# Fitting a minibinder to a putative Se/S carrier protein

Our target is a putative Se/S carrier protein-like domain-containing protein from a Bacillota bacterium, or possibly one domain of it: MYILMTFDSTHYALAAETILLEAKLSPDIQPTPRELSASCGLAIAIPLAEREQAKQLLQQNSISYRAIYRVSWADESRRERSYEEE

Our starting point is this 68-residue minibinder: SEEERRERIAEILFKFLVAAMREYLEGEISRRELEEIFEESAEILEELGMDEEGRVMREMFEEFLREN

Folding the sequences together gives this model.
């Protein structure tokens, strides 16, 4: 299970990655699932343990994100993911 | 490496645009929405210094629009 952040602009996604890396967190750029966003192809995966610090850092640096999802496997096969918006 | 990161970002942007093209053909998104996806992707490639990838993406997209 991990957190996926989506953005309204690719520039925000890249800026977010920079801020989180500078703070020594573990962001990972991933493709935005098409079902979650119409306009921005970059999303950031974050370990669940880092969720609150990441949100605080982005707020402190005025980096806007569109939505945050909790991501898990849809079934035991681990072939599909389930996205639960917070 | 930074070069590997840039290449991964470019790959993601290309795949995202191709998926959006399919959605446009299926009537799931508008032409304007598709164009916005292209414009932002091309801008990022330029900012990353990936001019050849940007040129390829533009040519592909313009050909797609001429045919659809």

Every structure and effect we discuss comes from computational prediction, not from measurement.

Let's look at the site. The binder's first helix lies along target strand residues Asp28 to Pro31 and Leu42, and against the loop from Ser39 to Gly41. It also reaches two charged target residues, Glu17 and Arg34. The binder's second helix meets the target's Ser9 and the helix carrying Thr10, His11 and Leu14.

Each design makes one substitution in the best sequence so far, which I call the parent sequence, and is compared with it.

## The nonpolar faces of the helices

We begin with L48F, in the binder's second helix, where Leu48 has no lasting contact with the target. L48F makes predicted binding stronger. The new ring just grazes the target's Leu14, so its extra reach may let it cover nonpolar surface that leucine misses. Phe48 joins the parent sequence.

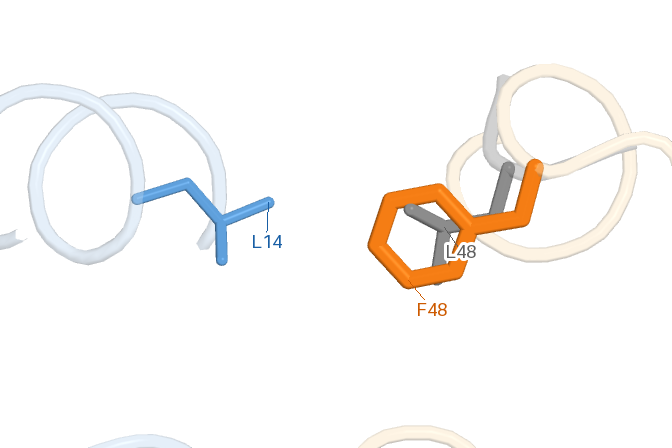
L48F beside target Leu14, with the old side chain in gray, the new one in orange and the target's residues in blue. Throughout, dashed lines are the polar contacts of just the one model drawn; the discussion ignores those that don't recur across predictions.

Now take F16Y, in the first helix, where Phe16 rests against the target's Arg34, Cys40 and Gly41. With this variant, interaction with the target is predicted to be strongly disfavoured. No reliable bound arrangement emerges, so we can only guess that the added hydroxyl finds neither room nor a partner against the loop.

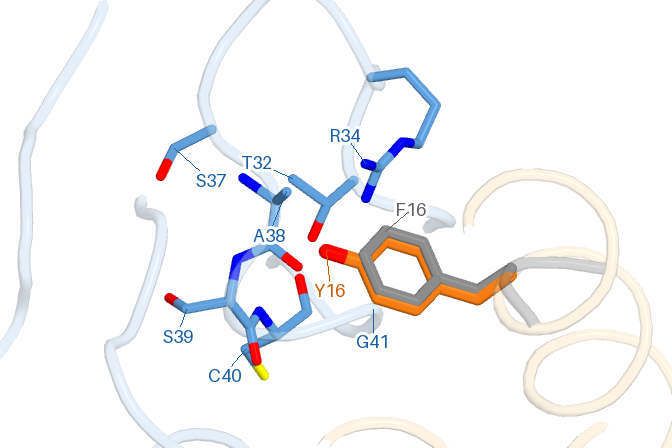
F16Y laid onto the parent's pose, with target Thr32, Arg34 and Ser37 to Gly41.

A turn earlier in that helix, I12L replaces an isoleucine lying against the target's Gln30, Pro31 and Leu42. This change sharply decreases the binder's computed affinity, and its placement becomes uncertain. Leucine has the same atoms as isoleucine but branches farther from the backbone, which suggests that shape matters on this strand surface.

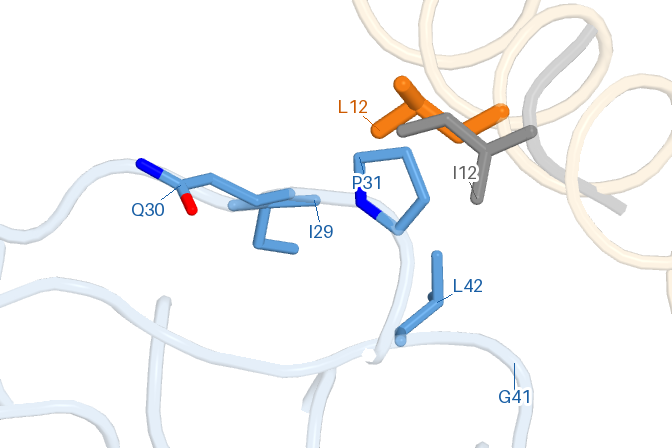
I12L among target Ile29, Gln30, Pro31, Gly41 and Leu42.

## Around the target's Arg34

A20I enlarges a first-helix alanine that makes no consistent contact with the target. Predicted binding after A20I is much stronger. Ile20 only brushes the target's Arg34, but elsewhere the binder's Glu40 gains packing and hydrogen bonds with target His11. Meanwhile, binder Ile12 loses target Gln30, and binder Ala19 loses Arg34. So light a touch hardly explains the gain, and perhaps the whole binder seats a little differently. We carry Ile20 forward alongside Phe48.

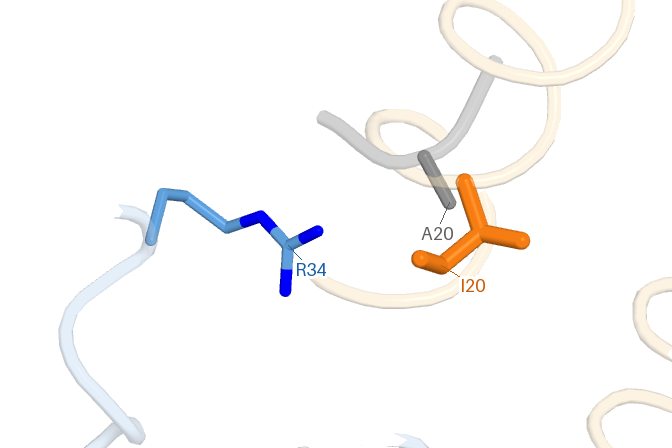
A20I next to target Arg34.

Farther along, E23P replaces a glutamate that forms a salt bridge with the target's Arg34. It is worth a look, because it leaves modelled binding about where it was. Pro23 keeps no regular contact, and binder Glu40 loses a hydrogen bond to target Thr10. The salt bridge seems dispensable, and even proline, usually awkward in a helix, is tolerated. The parent sequence keeps Glu23.

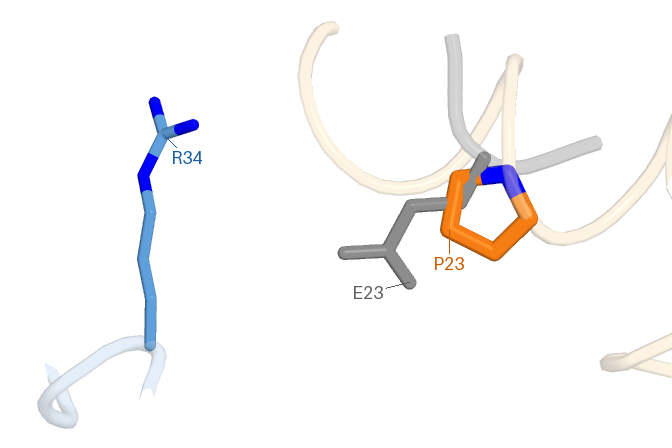
E23P next to target Arg34.

E23K takes that same partner of Arg34 and reverses its charge. The substitution greatly reduces predicted affinity. The binder adopts another pose, with Lys23 holding on to nothing in the target. Since proline also gives up the salt bridge, the likelier cause is repulsion between lysine and the target's arginine.

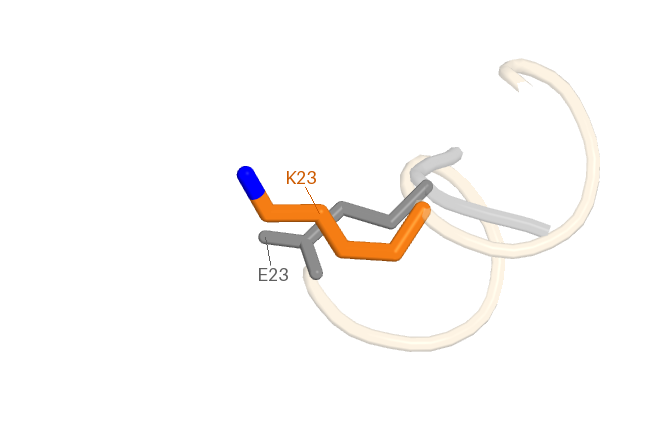
E23K, with the parent laid onto the variant's pose and no target residue near enough to draw.

## The target's Leu14, loop and strand

Back in the second helix, F48R replaces the ring that now sits against the target's Leu14. F48R makes computed binding far weaker. The binder lies differently, and Arg48 finds no stable partner. A charged side chain is probably a poor cover for this nonpolar spot.

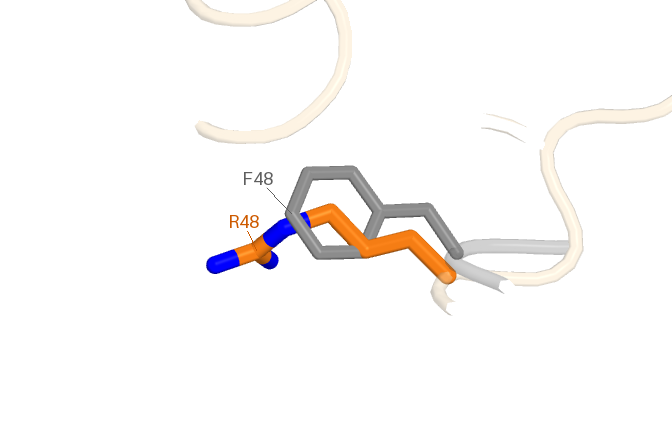
F48R, with the parent overlaid on the variant's pose and no target residue within drawing range.

With F16H we return to the binder's Phe16, which in the current parent sequence lies on target Ser39, Cys40 and Gly41. Under this variant, the interaction is expected to be heavily disfavoured. There is no trustworthy pose to inspect, but a smaller, more polar ring plausibly covers the loop less well.

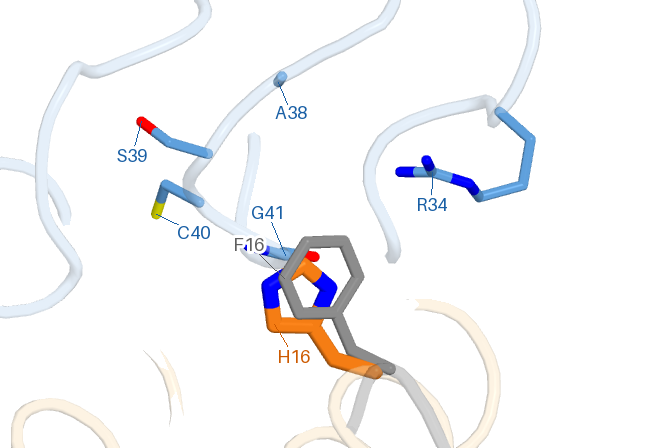
F16H laid onto the parent's pose, with target Arg34 and Ala38 to Gly41.

R8A shortens a first-helix arginine that makes a salt bridge to the target's Asp28 and a hydrogen bond to the backbone of its Ile29. The change steeply decreases the binder's predicted affinity. Ala8 makes no lasting contact, and the pose changes. Arginine, gripping both a charge and the backbone, may fix the helix's position along the strand.

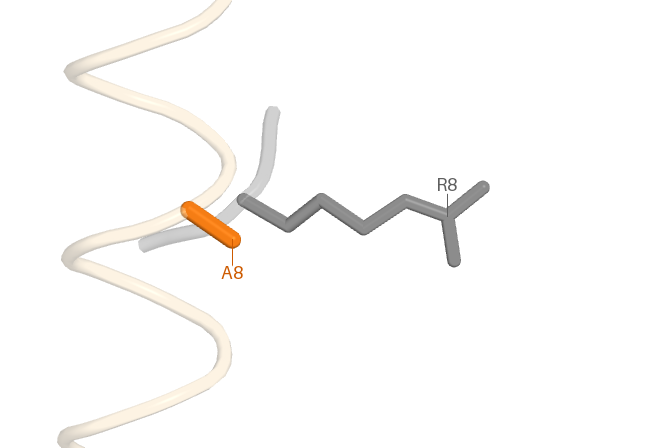
R8A, with the parent laid onto the variant's pose and no target residue close enough to show.

I37N puts a polar side chain in the second helix, where Ile37 leans on the target's Ser39. Modelled binding after I37N is about the same. Asn37 hydrogen-bonds to the backbone of Ser39, while binder Phe16 loses touch with that serine. Binder Glu40 trades a hydrogen bond to target Thr10 for one to Ser9. These gains and losses may simply cancel, and Ile37 stays.

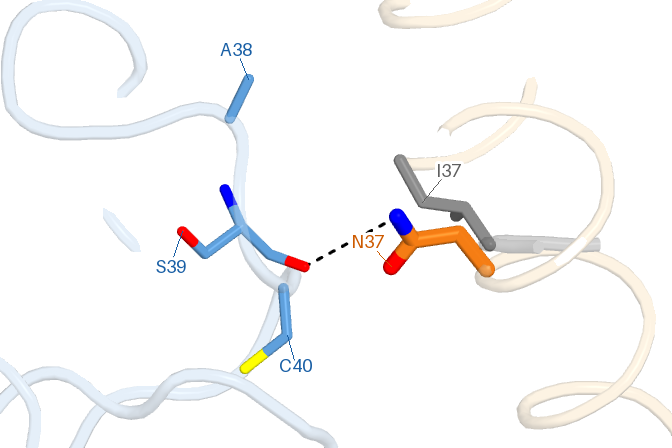
I37N beside target Ala38, Ser39 and Cys40.

What about F16L, which replaces the ring lying on target Ser39, Cys40 and Gly41 with a branched hydrocarbon? It deserves a look, because it severely impairs predicted binding. The binder has no well-defined placement. Taken with tyrosine and histidine, this suggests that the loop prefers something both flat and nonpolar, of about phenylalanine's size.

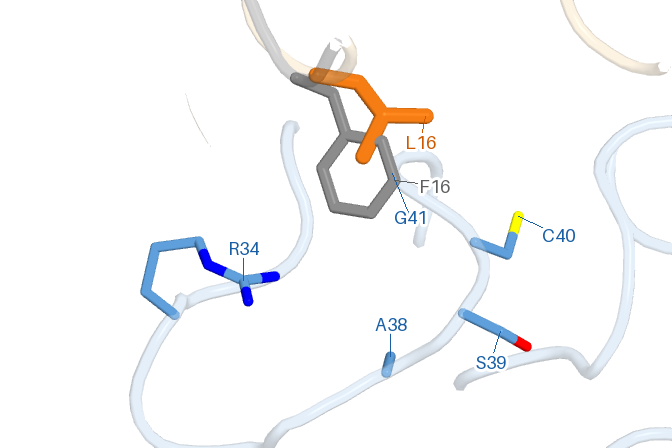
F16L laid onto the parent's pose, beside target Arg34 and Ala38 to Gly41.

F48V puts a small nonpolar residue in place of the ring that covers the target's Leu14. The substitution reduces computed affinity by a wide margin, and no convincing complex appears. Valine is probably too short, which fits the original leucine's lack of a lasting contact here.

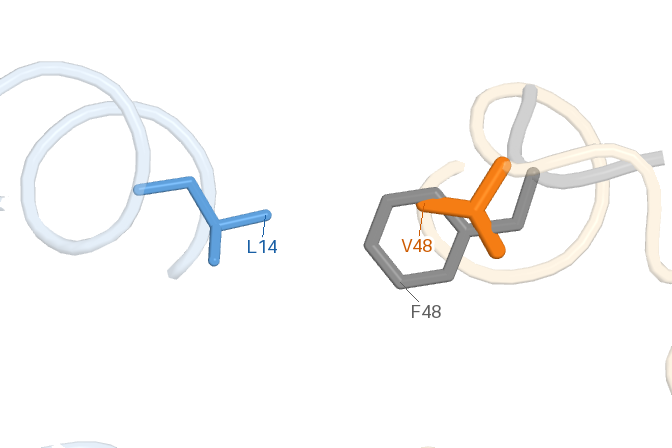
F48V laid onto the parent's pose, near target Leu14.

## The target's helix from Thr10 to Glu17, and nearby Leu42

Near the binder's N-terminus, R5L replaces an arginine that forms a salt bridge with the target's Glu17. R5L makes predicted binding much weaker. The binder settles into a different pose, with Leu5 unengaged. Leucine cannot pair with a carboxylate, and this salt bridge appears to matter more than the one at binder position 23.

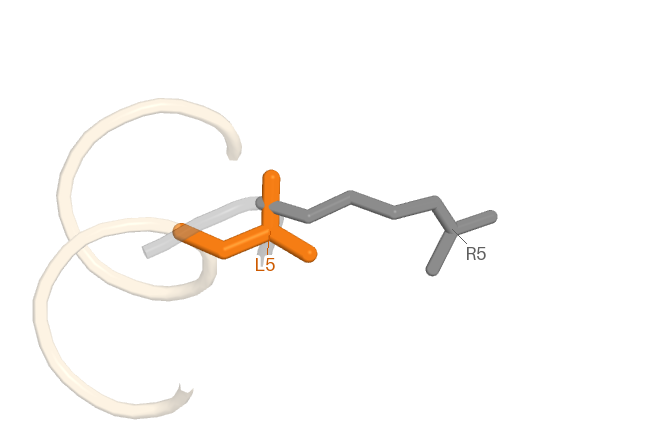
R5L, with the parent overlaid on the variant's pose and no target residue near enough to draw.

E40H changes a second-helix glutamate that nestles against target Ser9, Thr10 and His11, hydrogen-bonding to the backbone and side chains of the latter two. With histidine here, the modelled interaction is strongly disfavoured. The pose changes, and His40 has no consistent partner. Backbone NH groups at the start of a helix welcome a carboxylate, and histidine is probably a poor stand-in.

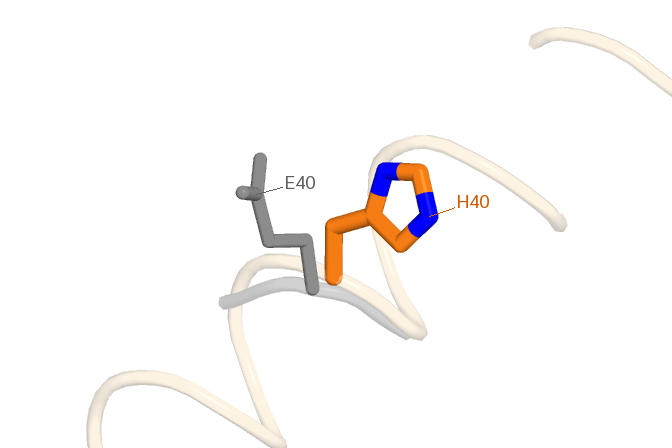
E40H, with the parent laid onto the variant's pose and no target residue within drawing range.

In the first helix, L13V trims a leucine that touches the target's Leu42. This change greatly decreases the binder's expected affinity. Val13 no longer holds that contact, presumably because a side chain one carbon shorter cannot span the gap.

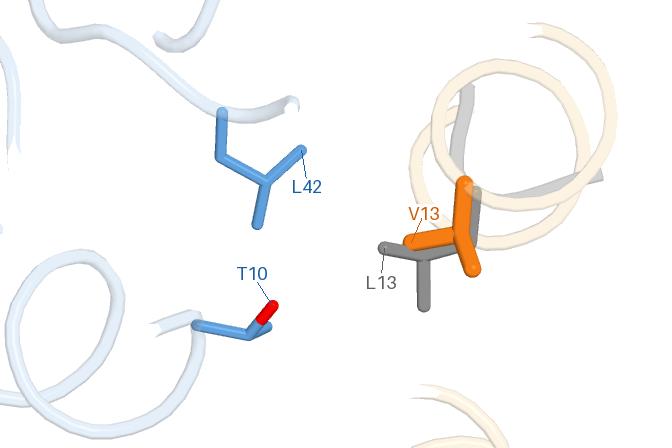
L13V with target Thr10 and Leu42.

I44M alters the second helix where Ile44 fits against the target's Thr10, His11 and Leu14. Predicted binding after I44M is weaker. Met44 touches the same residues, and binder Ala19 and Glu47 gain packing against target Arg34 and His11 respectively. However, binder Glu40 loses its packing and hydrogen bonds with His11. The longer, more flexible methionine may be disturbing that neighbouring network.

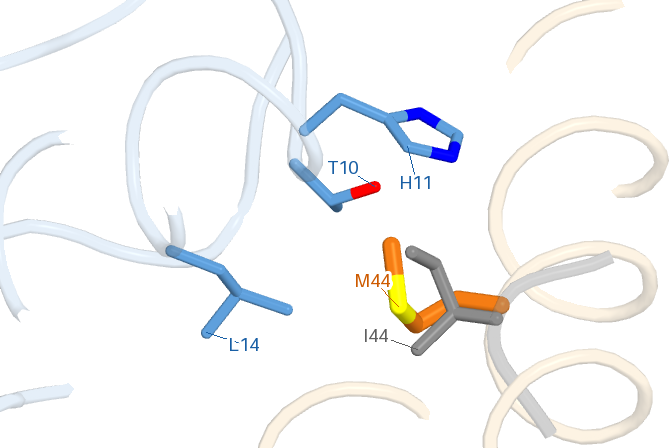
I44M against target Thr10, His11 and Leu14.

R5H revisits the binder arginine that pairs with the target's Glu17. It is worth our attention, because it badly impairs computed binding. We get no dependable pose. Histidine is shorter and mostly uncharged at neutral pH, so, like leucine, it probably cannot sustain the salt bridge.

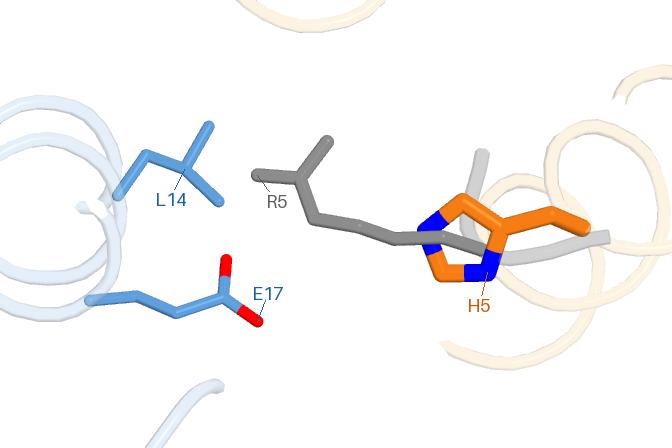
R5H laid onto the parent's pose, with target Leu14 and Glu17.

I44V removes one carbon from the isoleucine facing target Thr10, His11 and Leu14. The substitution enhances predicted affinity. Val44 keeps those partners, and binder Glu47 gains packing against His11. Binder Glu40 holds on to His11 while exchanging a hydrogen bond to Thr10 for one to target Ser9. Set beside methionine, this suggests that a compact side chain lets its polar neighbours settle against the target. Val44 is kept.

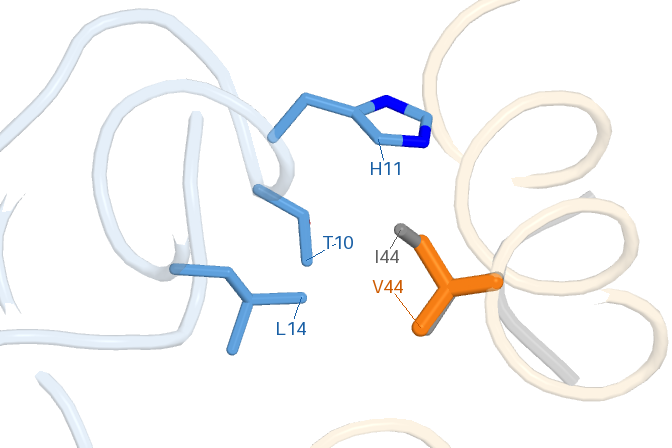
I44V against target Thr10, His11 and Leu14.

## The interface as a whole

The best design combines L48F, A20I and I44V: SEEERRERIAEILFKFLVAIMREYLEGEISRRELEEIFEESAEVLEEFGMDEEGRVMREMFEEFLREN

It is predicted to bind far better than the starting sequence, and its interface is modelled with confidence.

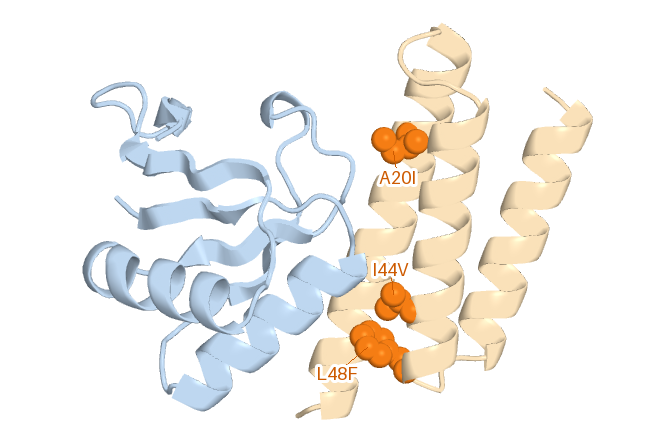
The whole final complex, with the target in pale blue, the binder in pale orange and the side chains that differ from the start as orange spheres.

So what does this target want? On the binder's first helix, the predictions favour arginines at positions 5 and 8, facing target Glu17 and Asp28. They favour Ile12 and Leu13 on the nonpolar strand surface around target Leu42, where the untested Ile9 also sits, and Phe16 against the target's loop. Isoleucine is preferred to alanine at position 20, possibly for indirect reasons.

On the second helix, they favour Glu40 at the start of the target's helix, a compact valine at 44, and a phenylalanine at 48 that reaches target Leu14. There is some freedom at position 37, which accepts asparagine, and at 23, which can give up its salt bridge.

The predictions argue against a positive charge opposite target Arg34, a long methionine at 44, a charged residue at 48, and shortening 13 or 48 to valine. They also warn us about substitutions that look conservative: at positions 12 and 16, moving a branch or adding a hydroxyl is enough to cause a large drop in predicted binding.